Shaping a minibinder for a tetratricopeptide repeat protein

An arginine flanked by aromatic side chains marks the binding site on our target, a tetratricopeptide repeat protein from Candidatus Pelagibacterales. The binder is a helical chain of 70 residues. Every structure and binding effect here is computed, not measured.

Target: MFDYKKIELLIKENKIEKAQKELSNLGNKYYKNDKYLILRSKIFYKNKLYYIAIDTLLIALQFYKHEEIFELLADIYKTIGNEPLSKKMLQKDIRAEVVENLKAQLSNIPKKNV

Starting binder: EEEEEEEEILKSMSDEELIEYLRKKLSDLFKEMKEYGEDAGEDEDGAFDKLLKKWNKILDVVWDKLRKKK

Each step changes the parent, meaning the best binder so far, and is judged against it.

Binder I19, in helix 2, rests on target V114. Does I19L loosen the predicted hold? No, the hold is about the same, and the parent stays. Leucine finds no steady partner, so the V114 contact seems dispensable.

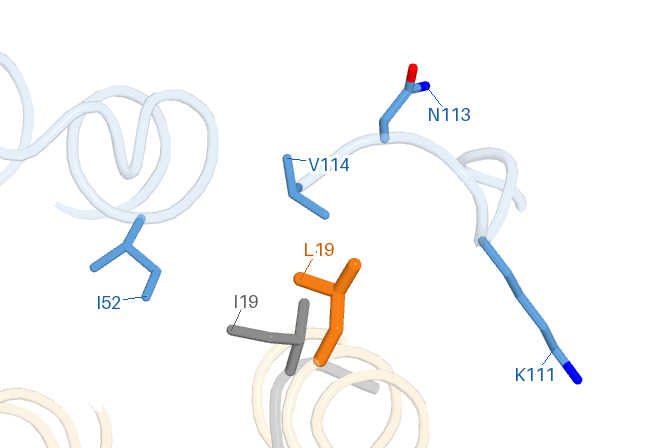
I19L near target K111 and V114, with the old side chain gray, the new one orange and target residues blue. Each close-up shows one of several predicted models, with close polar atoms joined by dashes; the discussion ignores those that don't recur across predictions.

Binder G41, in helix 3, has no steady contact. Would you expect G41L to help engagement? Yes, it is predicted to help, and this becomes the parent. Leucine reaches target F63, probably covering an aromatic surface that glycine cannot.

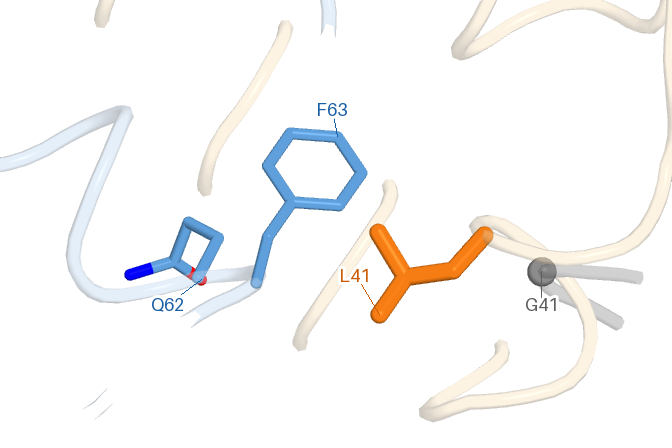
G41L with target Q62 and F63.

Binder E16 and E20 lie against target K111, and binder K53 against target Y31. Are E16W, E20L and K53I together neutral? No, they are predicted to be detrimental and are dropped. Tryptophan finds no partner, leucine meets target I109, and isoleucine stays on Y31. Removing two acids beside a lysine may be the cost.

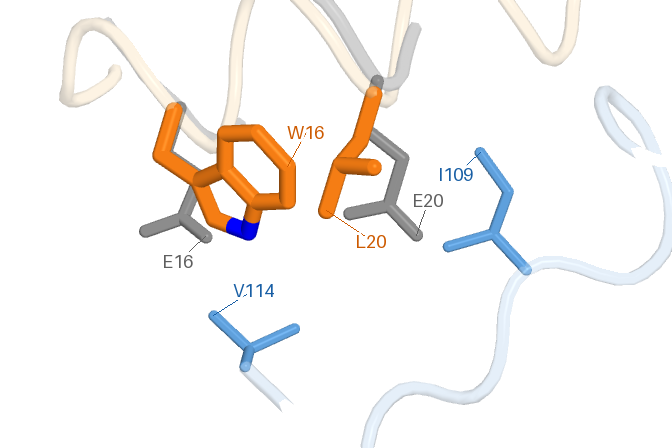
E16W and E20L with target I109 and V114.

Binder L22 grazes target I52. In helix 4, binder N56 hydrogen-bonds to target Y36 and R40, while binder L59 rests on target R40 and F44. Do L22Y, N56D and L59Q leave affinity unchanged? No, predicted affinity rises, giving a new parent. Tyrosine lies against target I52 and hydrogen-bonds to D55, aspartate forms a salt bridge with R40, and glutamine hydrogen-bonds to target R40 and T56. Polar partners plausibly suit the arginine, though no single change can take the credit.

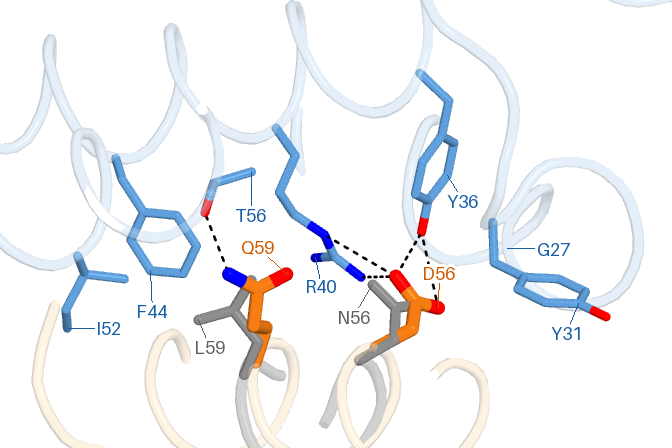
N56D and L59Q with target Y36, R40, F44 and T56.

Binder L26 touches target D55, I59 and L106, while binder E44, in a loop, has no steady contact. Is L26V with E44F a gain, a loss or neutral? A predicted loss, so the parent stands. Valine keeps only D55, and phenylalanine finds no partner. Either thinner packing or an unused greasy ring could be responsible.

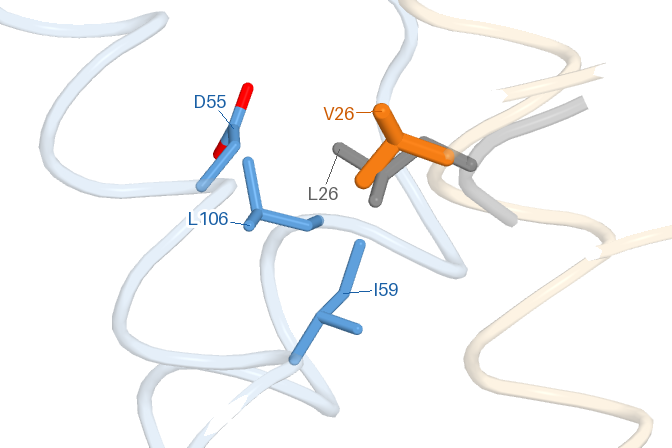
L26V with target D55, I59 and L106.

Binder K53 leans on target Y31, and binder K57 brushes target N28. Do K53G and K57H enhance affinity, reduce it or neither? They reduce it in the prediction and are discarded. Glycine hardly reaches Y31, and histidine has no steady contact. Glycine may also destabilise helix 4.

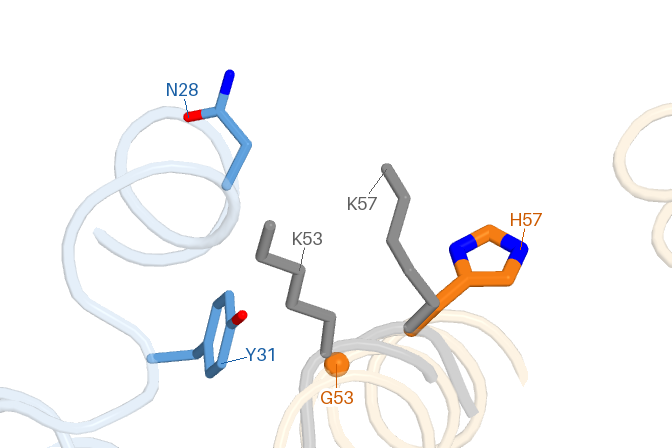
K53G and K57H with target N28 and Y31.

Binder M33 touches target I59, Q62 and F63, while binder E42 has no steady partner. Do M33V and E42Y weaken the hold? No, the modelled hold is firmer, and both enter the parent. Valine only skims Q62, but tyrosine settles against F63. That aromatic pairing may outweigh the lost methionine contacts, though neither change is tried alone.

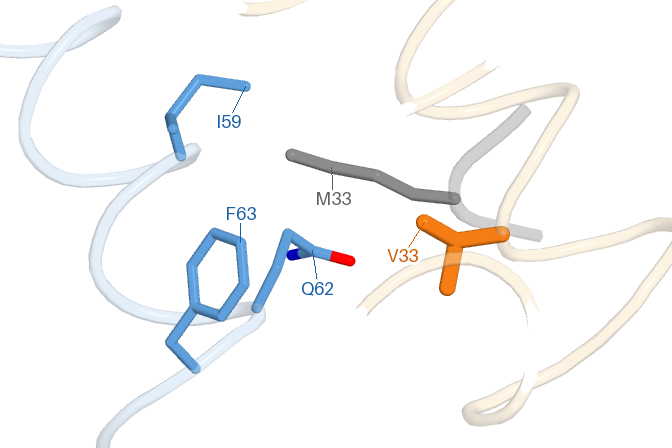
M33V with target I59, Q62 and F63.

Binder L52 touches target Y31, K32 and F63. Binder W63 spans target I16, E17, Q20, I43, F44 and N47, and binder R67 forms a salt bridge with E17. Should L52M, W63Y and R67S help engagement? No, predicted engagement is about the same, and the parent stays. Methionine trades F63 for target I59, serine rests on N47, and tyrosine keeps most of the packing. Its hydrogen bonds to E17 and N47 may offset the lost salt bridge.

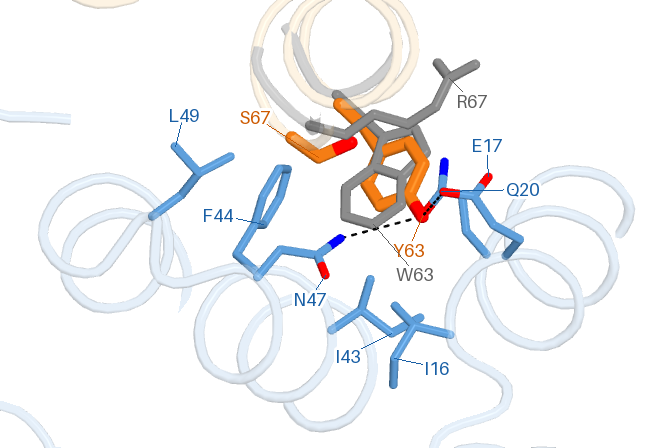
W63Y and R67S with target I16, E17, F44 and N47.

Binder K31 and K54 have no steady contacts, and binder V62 sits against target I52. Is the combination K31Q, K54L and V62I neutral? No, it is predicted to be highly detrimental and is dropped. The binder shifts on the target, with glutamine grazing target S107, leucine unpartnered and isoleucine just brushing target L49 and I52. Extra bulk at binder position 62 might disturb the fit, but the cause is unclear.

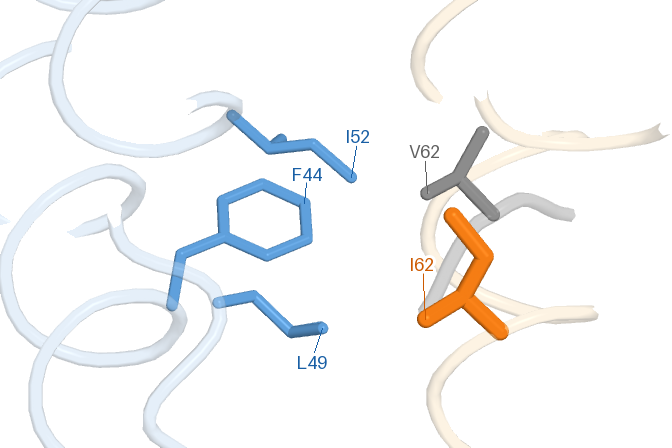
V62I with target F44, L49 and I52.

Binder E1 and E6 make no steady contact, while binder L29 packs against target I59. Do E1M, E6I and L29F leave affinity intact? No, predicted affinity falls sharply, and the parent remains. The first two positions still have no partner, and phenylalanine leaves I59 to graze target Q62. The ring may fit poorly where leucine sat.

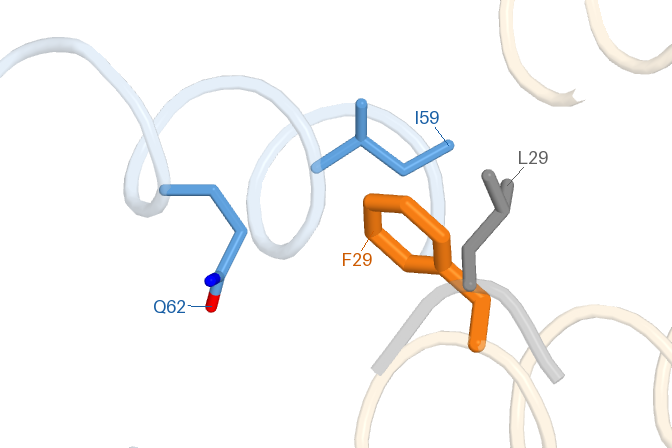
L29F with target I59 and Q62.

Binder R23 forms a salt bridge with target D55, touches I109 and hydrogen-bonds to the backbone of N113. Is R23Y a gain, a loss or neutral? Neutral in the prediction, so arginine stays. Tyrosine hydrogen-bonds to D55 and lies against target L106 and K112, apparently a fair exchange.

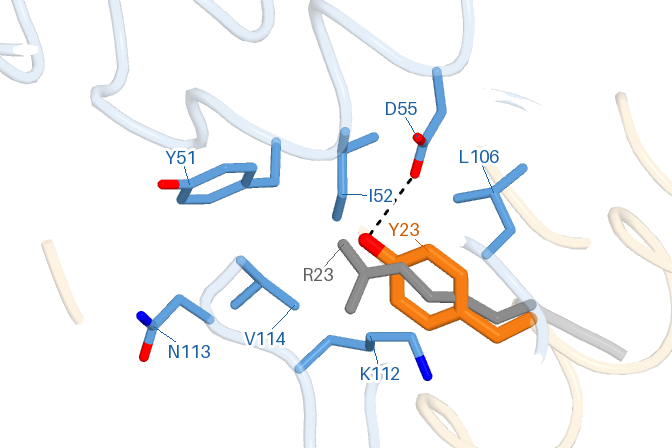
R23Y with target D55, L106, K112 and N113.

Binder L26 still touches target D55, I59 and L106, and binder W63 covers the patch around target I43 and F44. Do L26V and W63Y raise affinity, lower it or neither? Neither, by prediction, and the parent is kept. Tyrosine again hydrogen-bonds to target E17, and this time valine retains I59 and L106. Valine can apparently be tolerated, so the earlier loss may reflect E44F or the different parent.

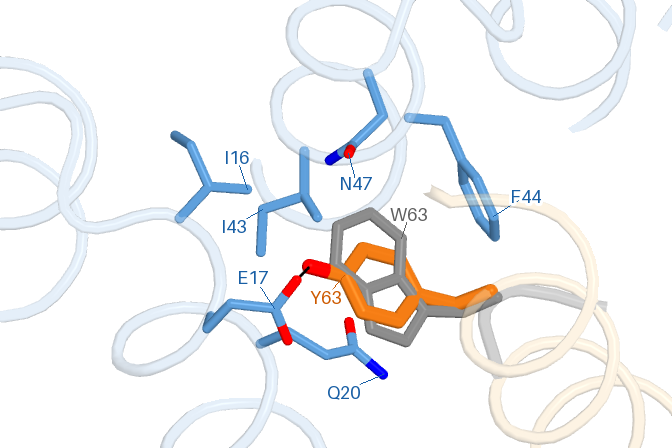
W63Y with target E17, Q20, I43 and F44.

Binder Y22 rests on target I52 and D55, binder V33 skims target Q62, and binder K70 touches target K48 and L49. Do Y22R, V33N and K70Q reduce the hold? Yes, the predicted hold is far weaker, and they are discarded. Asparagine still skims Q62, and glutamine keeps only L49. The new arginine forms a salt bridge with D55 while binder R23 loses its own, so the two may compete for one acid.

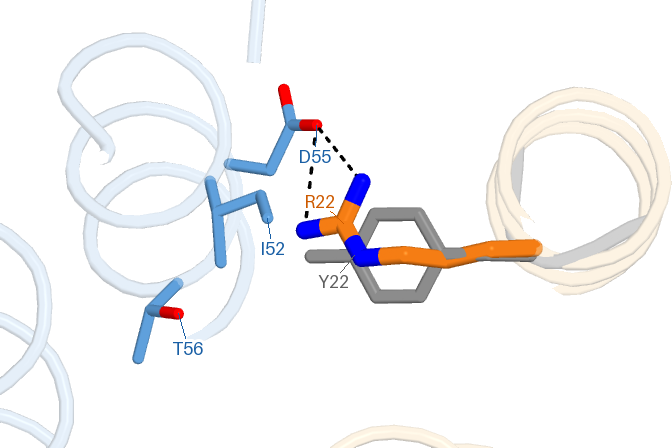
Y22R with target I52, D55 and T56.

Binder L29 lies on target I59, and binder L52 on target Y31, K32 and F63. Would you expect L29F with L52M to aid engagement? No, the pair is predicted to hinder it, and the parent stands. Methionine keeps those three contacts and adds I59, while phenylalanine again abandons I59 for target Q62, making it the likelier culprit.

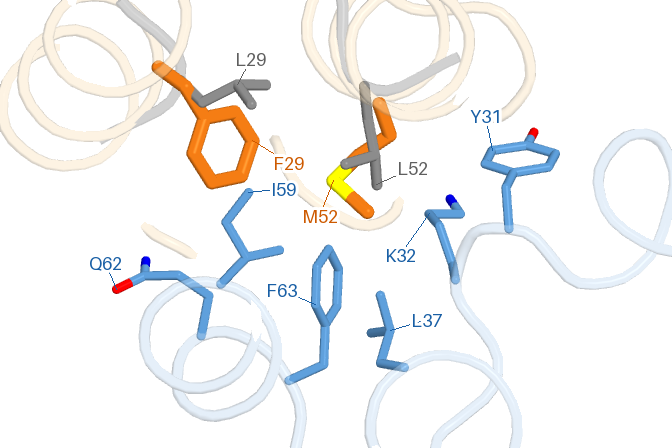
L52M and L29F with target Y31, K32, I59, Q62 and F63.

With binder L52 again starting on target Y31, K32 and F63, is L52M alone neutral? Yes, it is predicted to be neutral, and leucine stays. Methionine swaps F63 for target I59, apparently an even trade. This points to L29F as the burden in the previous step.

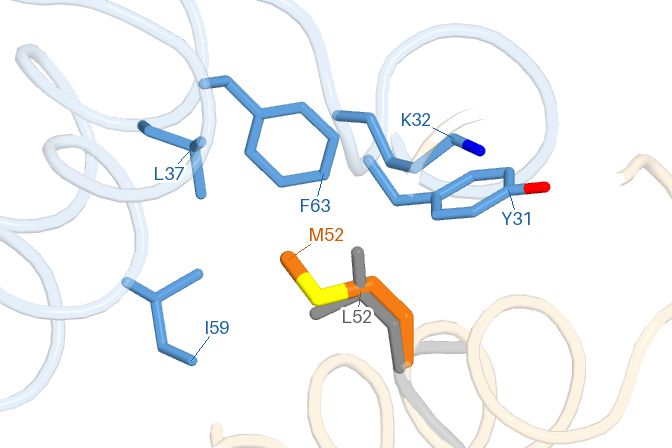
L52M with target Y31, K32, I59 and F63.

Binder I19 now touches target K111 and V114, and binder L52 has its usual partners, target Y31, K32 and F63. Do I19E and L52I preserve affinity? No, computed affinity drops steeply, and both are dropped. Isoleucine keeps all three partners, but glutamate has none, and binder E20 loses its salt bridge to K111. Leucine at position 19 was tolerated without contacts, so the new charge, or isoleucine's branching within helix 4, may matter more than the lost packing.

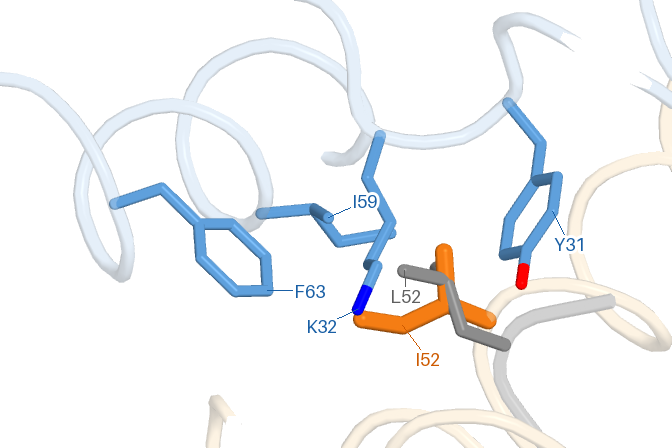
L52I with target Y31, K32, I59 and F63.

The best design carries L22Y, M33V, G41L, E42Y, N56D and L59Q, and is predicted to bind far better than the starting binder, with a confidently modelled interface.

Final binder: EEEEEEEEILKSMSDEELIEYYRKKLSDLFKEVKEYGEDALYDEDGAFDKLLKKWDKIQDVVWDKLRKKK

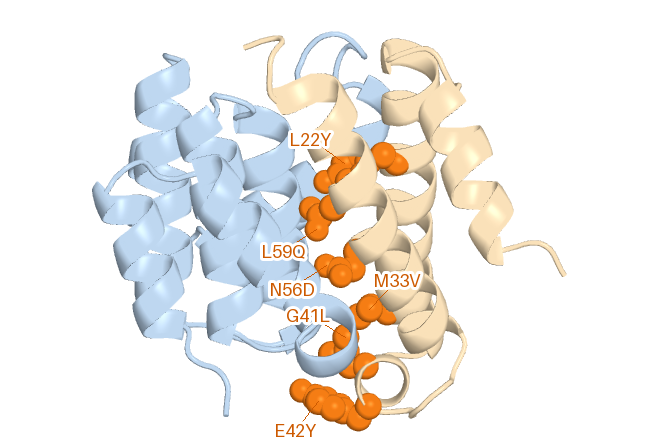
The final complex, with the target pale blue, the binder pale orange and side chains that differ from the start as orange spheres.

Binder helices 2 and 4 carry most of the interface, with help from helix 3. Around target R40, the predictions favor acids at binder positions 56 and 60 and glutamine at 59. Around target I59 and F63, they favor hydrophobic cover: binder L26, L29, F30, L41, Y42, W55 and leucine or methionine at 52. Of the gains, only L41 is shown by itself. Binder position 63 accepts tryptophan or tyrosine over target I43 and F44. Target D55 is served by tyrosine at binder position 22 and arginine or tyrosine at 23, and target K111 by binder E20.

The predictions argue most clearly against phenylalanine at binder position 29. More tentatively, since these changes come in groups, they disfavor glycine at 53, an acid at 19, arginine at 22, removing the acids beside target K111, and greasy side chains with no target surface to cover.